Interviewer: An arginine sits on a loop of our target, a bacterial Nudix hydrolase domain-containing protein, facing a nanobody binder.

The target sequence is: MSLINKPKKLSETLRLPKITSAGGLVLNDENNILLMLKGRKWDMPKGRIESGESKQKTARREVAEETGLDFHKLSIQGKLVSTWHTTRHDDIRYLKKTHWYLMRYAGGDDATHPQIEEGIMDCRWVNTIELANYLDVTQLRVRYVIDFWQKNFSDILQANQIVA

The starting nanobody is: QLQLQESGPGLVKPSETLSLTCTVSGGSTSEGKYYWSWIRQPPGKGLEWIGHIDSSGKTSYNPSLKNRVTISVDTSKNQFSLKLSSVTAADTAVYYCARQSEEDDKLVSRGQGTLVTVSS

Predicted complex (target, then binder):
């Protein structure tokens, strides 16, 4: 169950320091999804929004930086959903919001250069049939986003395939 | 304070096994919260993660290498090791050992690296 927008108590959660991030569900020309291995679980590229930068530009920039894909080949198709979770760093709890965008990558299963220093150990283009094999080892919030996409945006993917 | 030092042969023949050891000082391979990792950088290319081992001995390997990789830890010597079997020229690289945080997965310490050349 990936959607947890149920803070323990409203006042306690509202007092946590906040991190706001943006990221992408990225589809290439073969409609394969870009996943990245962080720690022992598969995730999607995302990162913290910098001062003065839009959520959309942040999502594109973080995809390019974390995976080595060409920024200029990434295009935003639309907002998917936001996810919330608490996280801990240096014994401080944070409330983290991530804005997720649907993106196209203009290319095939092109080579990636994962940002190892940031803990991104591998990147893979995963077709929709193989995706089920990853879900058991994927972050719950990411499984929620993928499910949201499949239920609400799959017609876009089917239309693209029919045109061929 | 924490130091990581790679050691092992700098030249390995094709089809043989590359074997490296990382000696840890100023910290302990038994300490939780860390992965003990091997990464490499082929000439002119980016970093490639090979695998890691945690304090309980659980390993994770790069899927492209996993059939050829073994990582082990010897807590009595405060060392962890890499074996990469059936090497080819494509395995020529600078090899680094590293300490990786389990909290945020970032590399927090890295050795200076050792060049391993695969050549007949």
């Amino acid at each position: 169950m990936s959607l947890i927008n149920k803070p323990k108590k409203l006042s306690e959660t509202l007092r946590l320091p906040k991190i706001t991030s943006a990221g992408g569900l990225v589809l290439n020309d073969e409609n394969n999804i870009l996943l990245m291995l962080k720690g022992r679980k598969w995730d999607m590229p995302k990162g913290r929004i910098e001062s003065g930068e839009s959520k959309q530009k942040t999502a594109r920039r973080e995809v390019a930086e974390e995976t080595g894909l060409d920024f200029h080949k990434l295009s935003i198709q639309g907002k998917l959903v936001s996810t919330w979770h608490t996280t801990r760093h240096d014994d401080i709890r944070y409330l983290k919001k991530t804005h997720w965008y649907l993106m196209r990558y203009a290319g095939g299963d092109d080579a990636t250069h994962p940002q190892i220093e940031e803990g991104i150990m591998d990147c893979r283009w995963v077709n929709t049939i193989e995706l089920a094999n990853y879900l058991d080892v994927t972050q719950l919030r990411v499984r929620y986003v993928i499910d949201f996409w499949q239920k609400n945006f799959s017609d876009i993917l089917q239309a693209n395939q029919i045109v061929a | 304070q924490l130091q990581l030092q790679e050691s092992g042969p700098g030249l390995v023949k094709p089809s043989e096994t590359l074997s490296l050891t990382c000696t840890v000082s100023g910290g302990s391979t038994s300490e939780g919260k860390y992965y003990w990792s091997w990464i490499r950088q082929p000439p002119g290319k980016g970093l490639e993660w090979i695998g890691h081992i945690d304090s309980s001995g659980k390993t994770s390997y790069n899927p492209s290498l996993k059939n050829r990789v073994t990582i082990s830890v010897d807590t009595s010597k405060n060392q962890f090791s890499l074996k990469l079997s059936s090497v080819t020229a494509a395995d020529t690289a600078v090899y680094y050992c590293a300490r990786q945080s389990e909290e945020d997965d970032k590399l927090v310490s890295r050795g200076q690296g050792t060049l391993v050349t695969v050549s007949s």

Numbering runs sequentially along each chain, without an antibody scheme. What surrounds that arginine?

Designer: Target R40 meets binder Y35, D54 and K58, from the CDR1 and CDR2 loops. The binder's framework W49 lies against target L37 and M121, while its CDR3 loop reaches target I116 to G119 and R88 to D90. Every structure and binding verdict here comes from computation, with no experimental measurement behind it.

Interviewer: With the starting design as the reference, what does L107Y in CDR3 do?

Designer: It ranks far lower. The leucine rests against target I116 and E117, with a hydrogen bond between its backbone and that of E117. With tyrosine, the model cannot place the binder reliably, perhaps because the ring is too bulky.

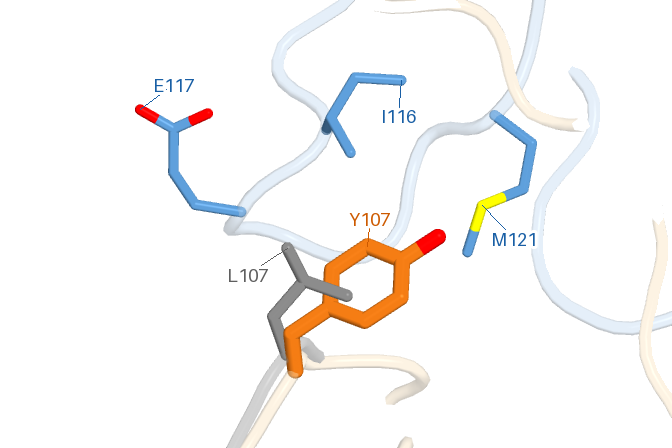
L107Y beside target I116, E117 and M121, with the old side chain gray, the new one orange and target residues blue. In every panel, a dashed line is a polar contact in that particular model; some don't hold up in repeat predictions, and the text doesn't count them.

Interviewer: And D104N, in the same loop?

Designer: It ranks about level, so the reference stands. Aspartate only grazes target K38, H89 and E118, and asparagine grazes K38 and E118. Binder E103 loses its hydrogen bond to the target H89 backbone, apparently at little cost.

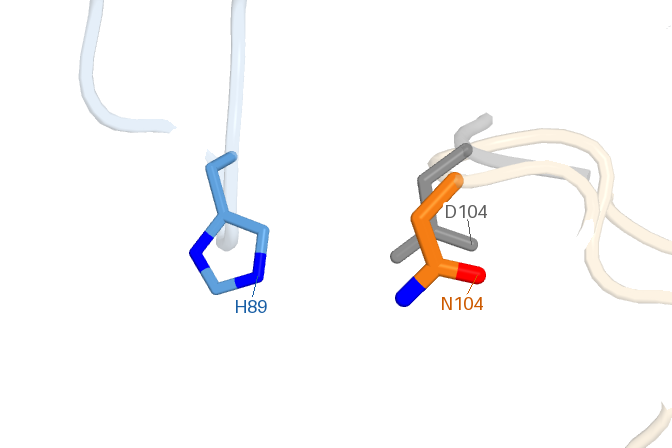
D104N with target H89.

Interviewer: What about S60E in CDR2 with E103Y in CDR3?

Designer: The pair is predicted to weaken binding. S60 hardly reaches target R40, whereas E103 sits against target R88 and H89 and hydrogen-bonds to the H89 and D90 backbones. No dependable pose emerges, and either replacement could be responsible.

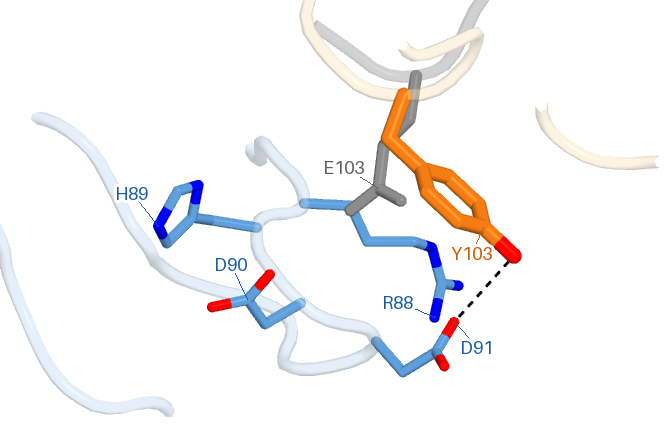
E103Y with target R88, H89, D90 and D91.

Interviewer: Suppose CDR3 takes E103H and K106Y.

Designer: That design is much less likely to bind, by the model. Besides altering E103, it removes the positive charge that K106 uses in a salt bridge with target E118. That may contribute, but the new arrangement is too uncertain to read.

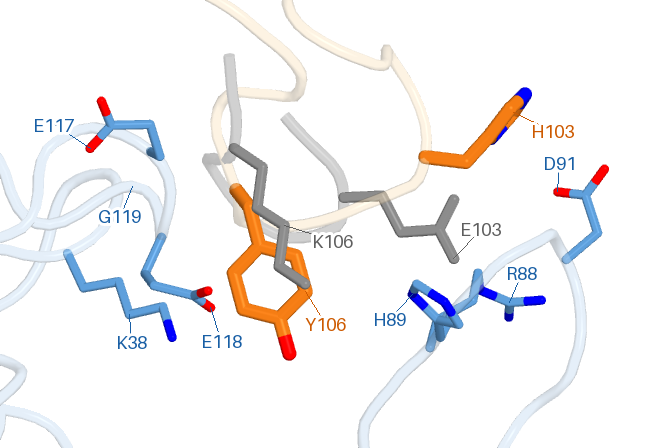
E103H and K106Y with target K38, R88, H89, D91, E117, E118 and G119.

Interviewer: How does Y35V in CDR1 fare?

Designer: It comes out about even and is not kept. Tyrosine leans on target R40, while valine meets G39 in a shifted pose. Binder K58 leaves R40, but binder W49, H52 and Q100 gain contacts with target D122, L37 and G119, respectively, which may compensate.

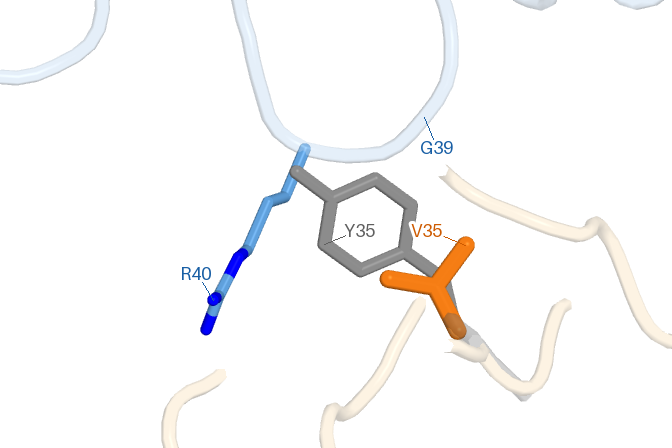
Y35V with target G39 and R40, the old binder laid onto the new pose.

Interviewer: And H52Y in CDR2, together with D104N?

Designer: The ranking hardly moves, and the reference stays. Histidine skims target G39 and R40, whereas the larger tyrosine settles against R40. Position 104 remains peripheral. Hydrogen bonds from binder K58 to target R40 and binder E103 to target H89 disappear, possibly offsetting the added packing.

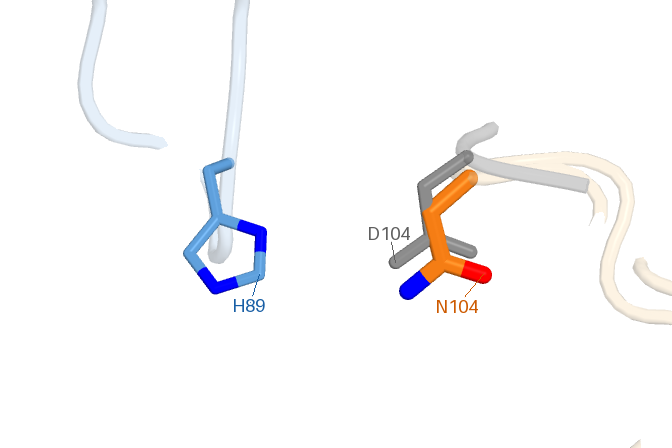
D104N beside target H89.

Interviewer: What happens with the CDR3 charge reversal D105K?

Designer: It ranks higher and becomes the reference. Both side chains lie against target K38, G39 and G119. Binder H52 now packs against target R40 and hydrogen-bonds to it, while binder E103 loses its bond to target H89. The benefit may be indirect, since the lysine's own contacts do not explain it.

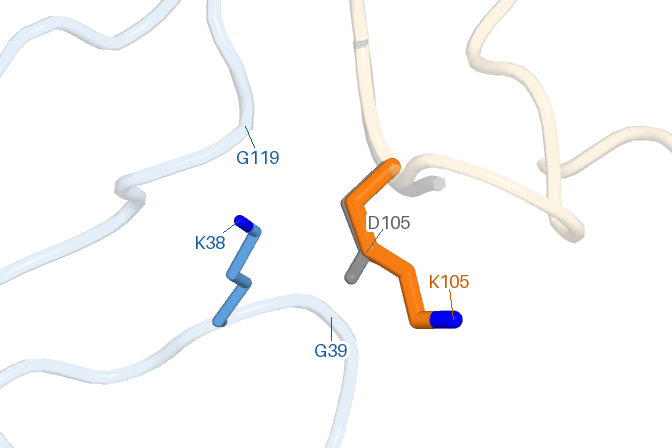
D105K with target K38, G39 and G119.

Interviewer: On that reference, what do E31D and Y35F in CDR1 do?

Designer: They are computed to be roughly neutral, and neither is retained. Position 31 has no lasting target contact either way. Phenylalanine meets target R40 as tyrosine does, suggesting the hydroxyl is dispensable in this pose.

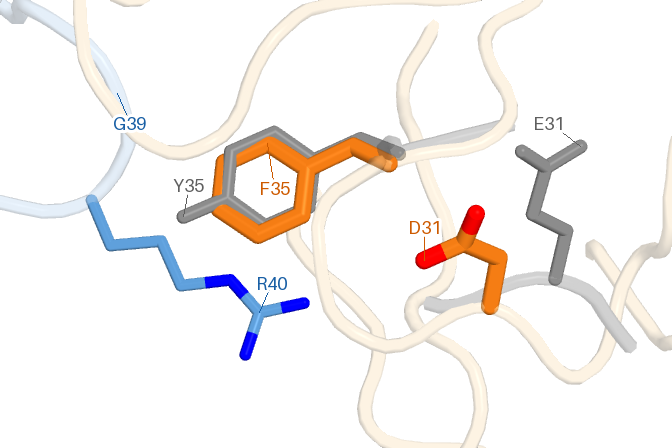
Y35F and E31D with target G39 and R40.

Interviewer: And Y35F paired with E103K?

Designer: That comes out far behind in the prediction, with no trustworthy pose. In the reference, E103 touches target R88 and bonds to the D90 backbone, despite the like charge of target D91 nearby. Lysine might suit D91 but repel R88. Because Y35F is tolerated alongside E31D, E103K is the likelier cause.

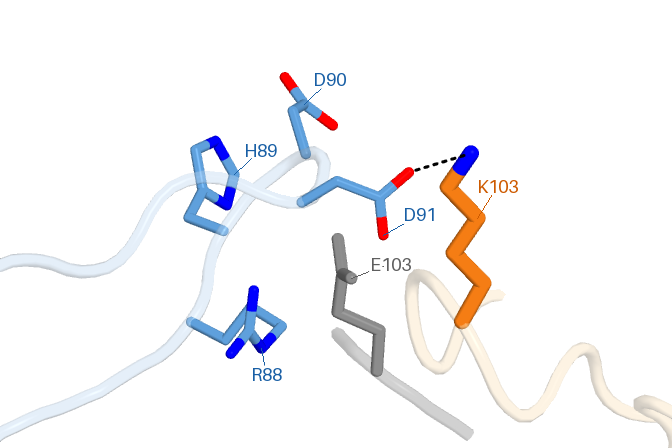
E103K with target R88, H89, D90 and D91.

Interviewer: What about W36D in CDR1 with Q100N in CDR3?

Designer: Together they are predicted to strengthen binding greatly, and both join D105K in the reference. Neither residue at 36 holds a target contact, and the shorter N100 only brushes target G119 and M121, where Q100 rests on M121.

The pose shifts, however. Binder I39 now covers target M121, and binder W49 gains packing against target W42 and a backbone hydrogen bond to target D122. Binder H52 and K58 lose hydrogen bonds to target R40, but K58's positive charge also moves clear of it. Closer hydrophobic packing by the framework plausibly helps, though neither replacement can take sole credit.

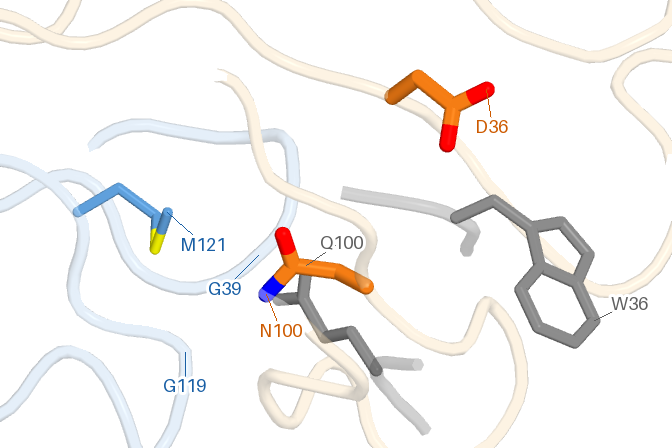
Q100N and W36D with target G39, G119 and M121.

Interviewer: From there, how does L107N compare?

Designer: It is computed to be strongly unfavorable. The polar asparagine keeps neither leucine's packing against target I116 and E117 nor its backbone bond. Binder V108 and R110 pick up contacts with E117, but the salt bridge from binder E48 to target R124 goes.

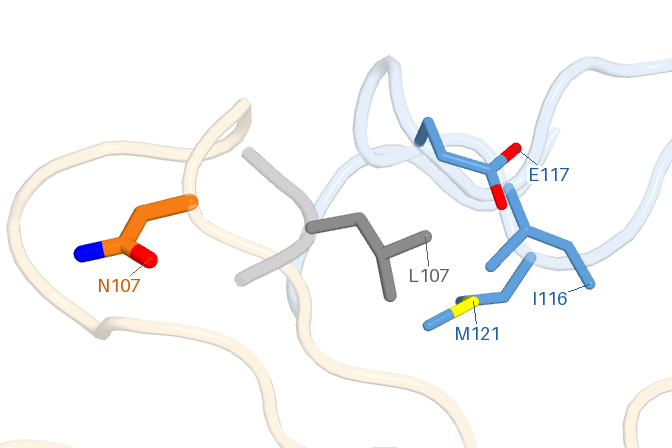
L107N with target I116, E117 and M121.

Interviewer: And Y35I?

Designer: This design ranks lower. Tyrosine now spans target G39 and R40, and isoleucine reaches only G39. Binder N62 also loses its hydrogen bond to target D122, and binder L107 its contact with target I116. Valine is tolerated in the starting design, so any preference for a ring may depend on the pose.

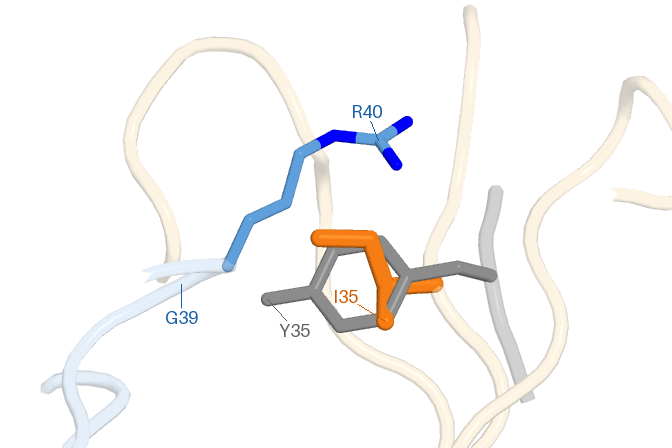
Y35I with target G39 and R40.

Interviewer: What does L107P do?

Designer: It comes out behind in the prediction. Proline preserves the packing against target I116 and E117, but the backbone hydrogen bond is gone, consistent with proline having no amide hydrogen to donate.

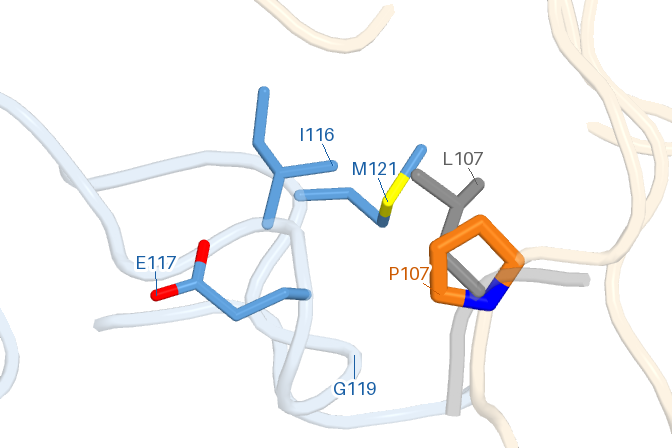
L107P with target I116, E117, G119 and M121.

Interviewer: How about H52N and D54P in CDR2?

Designer: The prediction is essentially a tie, leaving the reference unchanged. Position 52 trades packing against target R40 for a hydrogen bond to the target G39 backbone. Position 54 trades its salt bridge with R40 for packing. With other contacts also rearranging, gains and losses seem to balance.

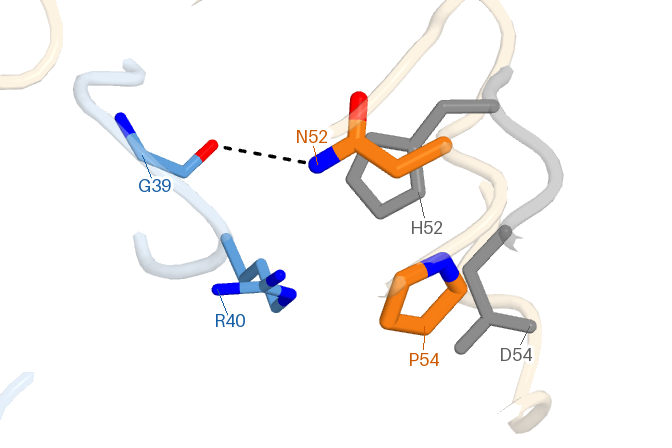
H52N and D54P with target G39 and R40.

Interviewer: And K105R with L107F in CDR3?

Designer: By the model, binding becomes far less likely. The reference has K105 against target G39 and L107 against target I116 and E117, but this design finds no convincing placement. The echo of L107Y suggests a ring fits poorly there, although the arginine may contribute.

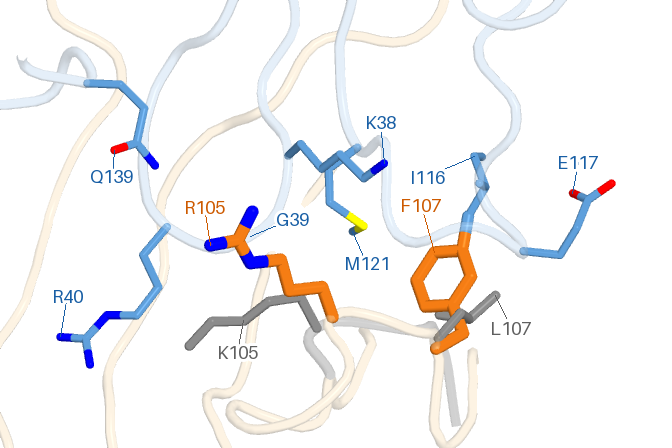
L107F and K105R with target K38, G39, R40, I116, E117, M121 and Q139.

Interviewer: What follows from E102T and K106D, also in CDR3?

Designer: They rank much lower. In the reference, E102 forms a salt bridge with target R40, and K106 another with target E118. Threonine makes no stable contact, and aspartate only skirts target E117, E118 and G119, where the acids probably repel it. The two effects cannot be separated.

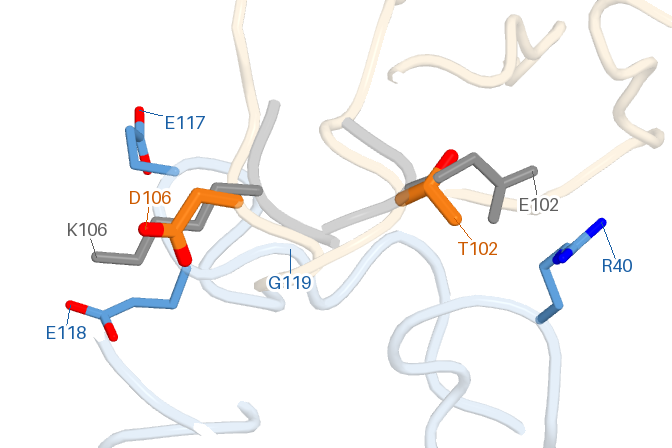
K106D and E102T with target R40, E117, E118 and G119.

Interviewer: Which design is best overall?

Designer: The one carrying W36D, Q100N and D105K. It ranks far higher than the start, with a confidently predicted interface.

Its sequence is: QLQLQESGPGLVKPSETLSLTCTVSGGSTSEGKYYDSWIRQPPGKGLEWIGHIDSSGKTSYNPSLKNRVTISVDTSKNQFSLKLSSVTAADTAVYYCARNSEEDKKLVSRGQGTLVTVSS

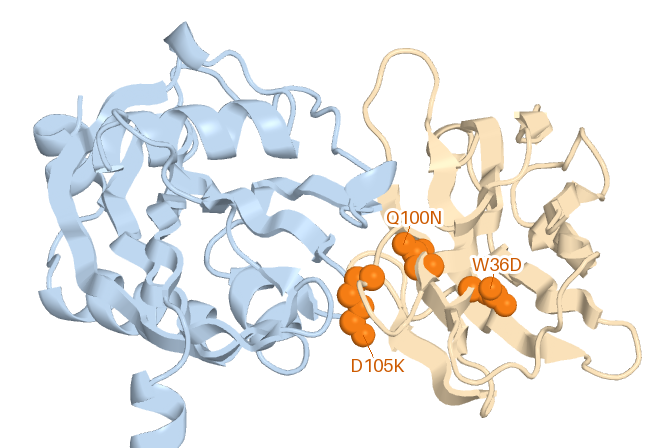
The final complex, target pale blue and binder pale orange, with the side chains from W36D, Q100N and D105K as orange spheres.

Interviewer: So what does this target want from a binder?

Designer: The predictions favor leucine at binder 107, combining nonaromatic hydrophobic packing against target I116 with a backbone bond to E117. They favor complementary charges, with binder K106 facing target E118 and binder E102 facing target R40, and lysine over aspartate at 105.

They also prefer the pose that accompanies binder D36 and N100 together. There, framework I39 and W49 cover the target's hydrophobic L37, W42 and M121, binder E48 and N62 pair with target R124 and D122, and binder Y35 spans target G39 and R40. Binder positions 31, 52, 54 and 104 look more tolerant.

The predictions argue against tyrosine, asparagine or proline at 107, isoleucine at 35 in this pose, and giving up the CDR3 salt bridges. Replacing binder E103 also looks risky, though that evidence comes only from paired replacements.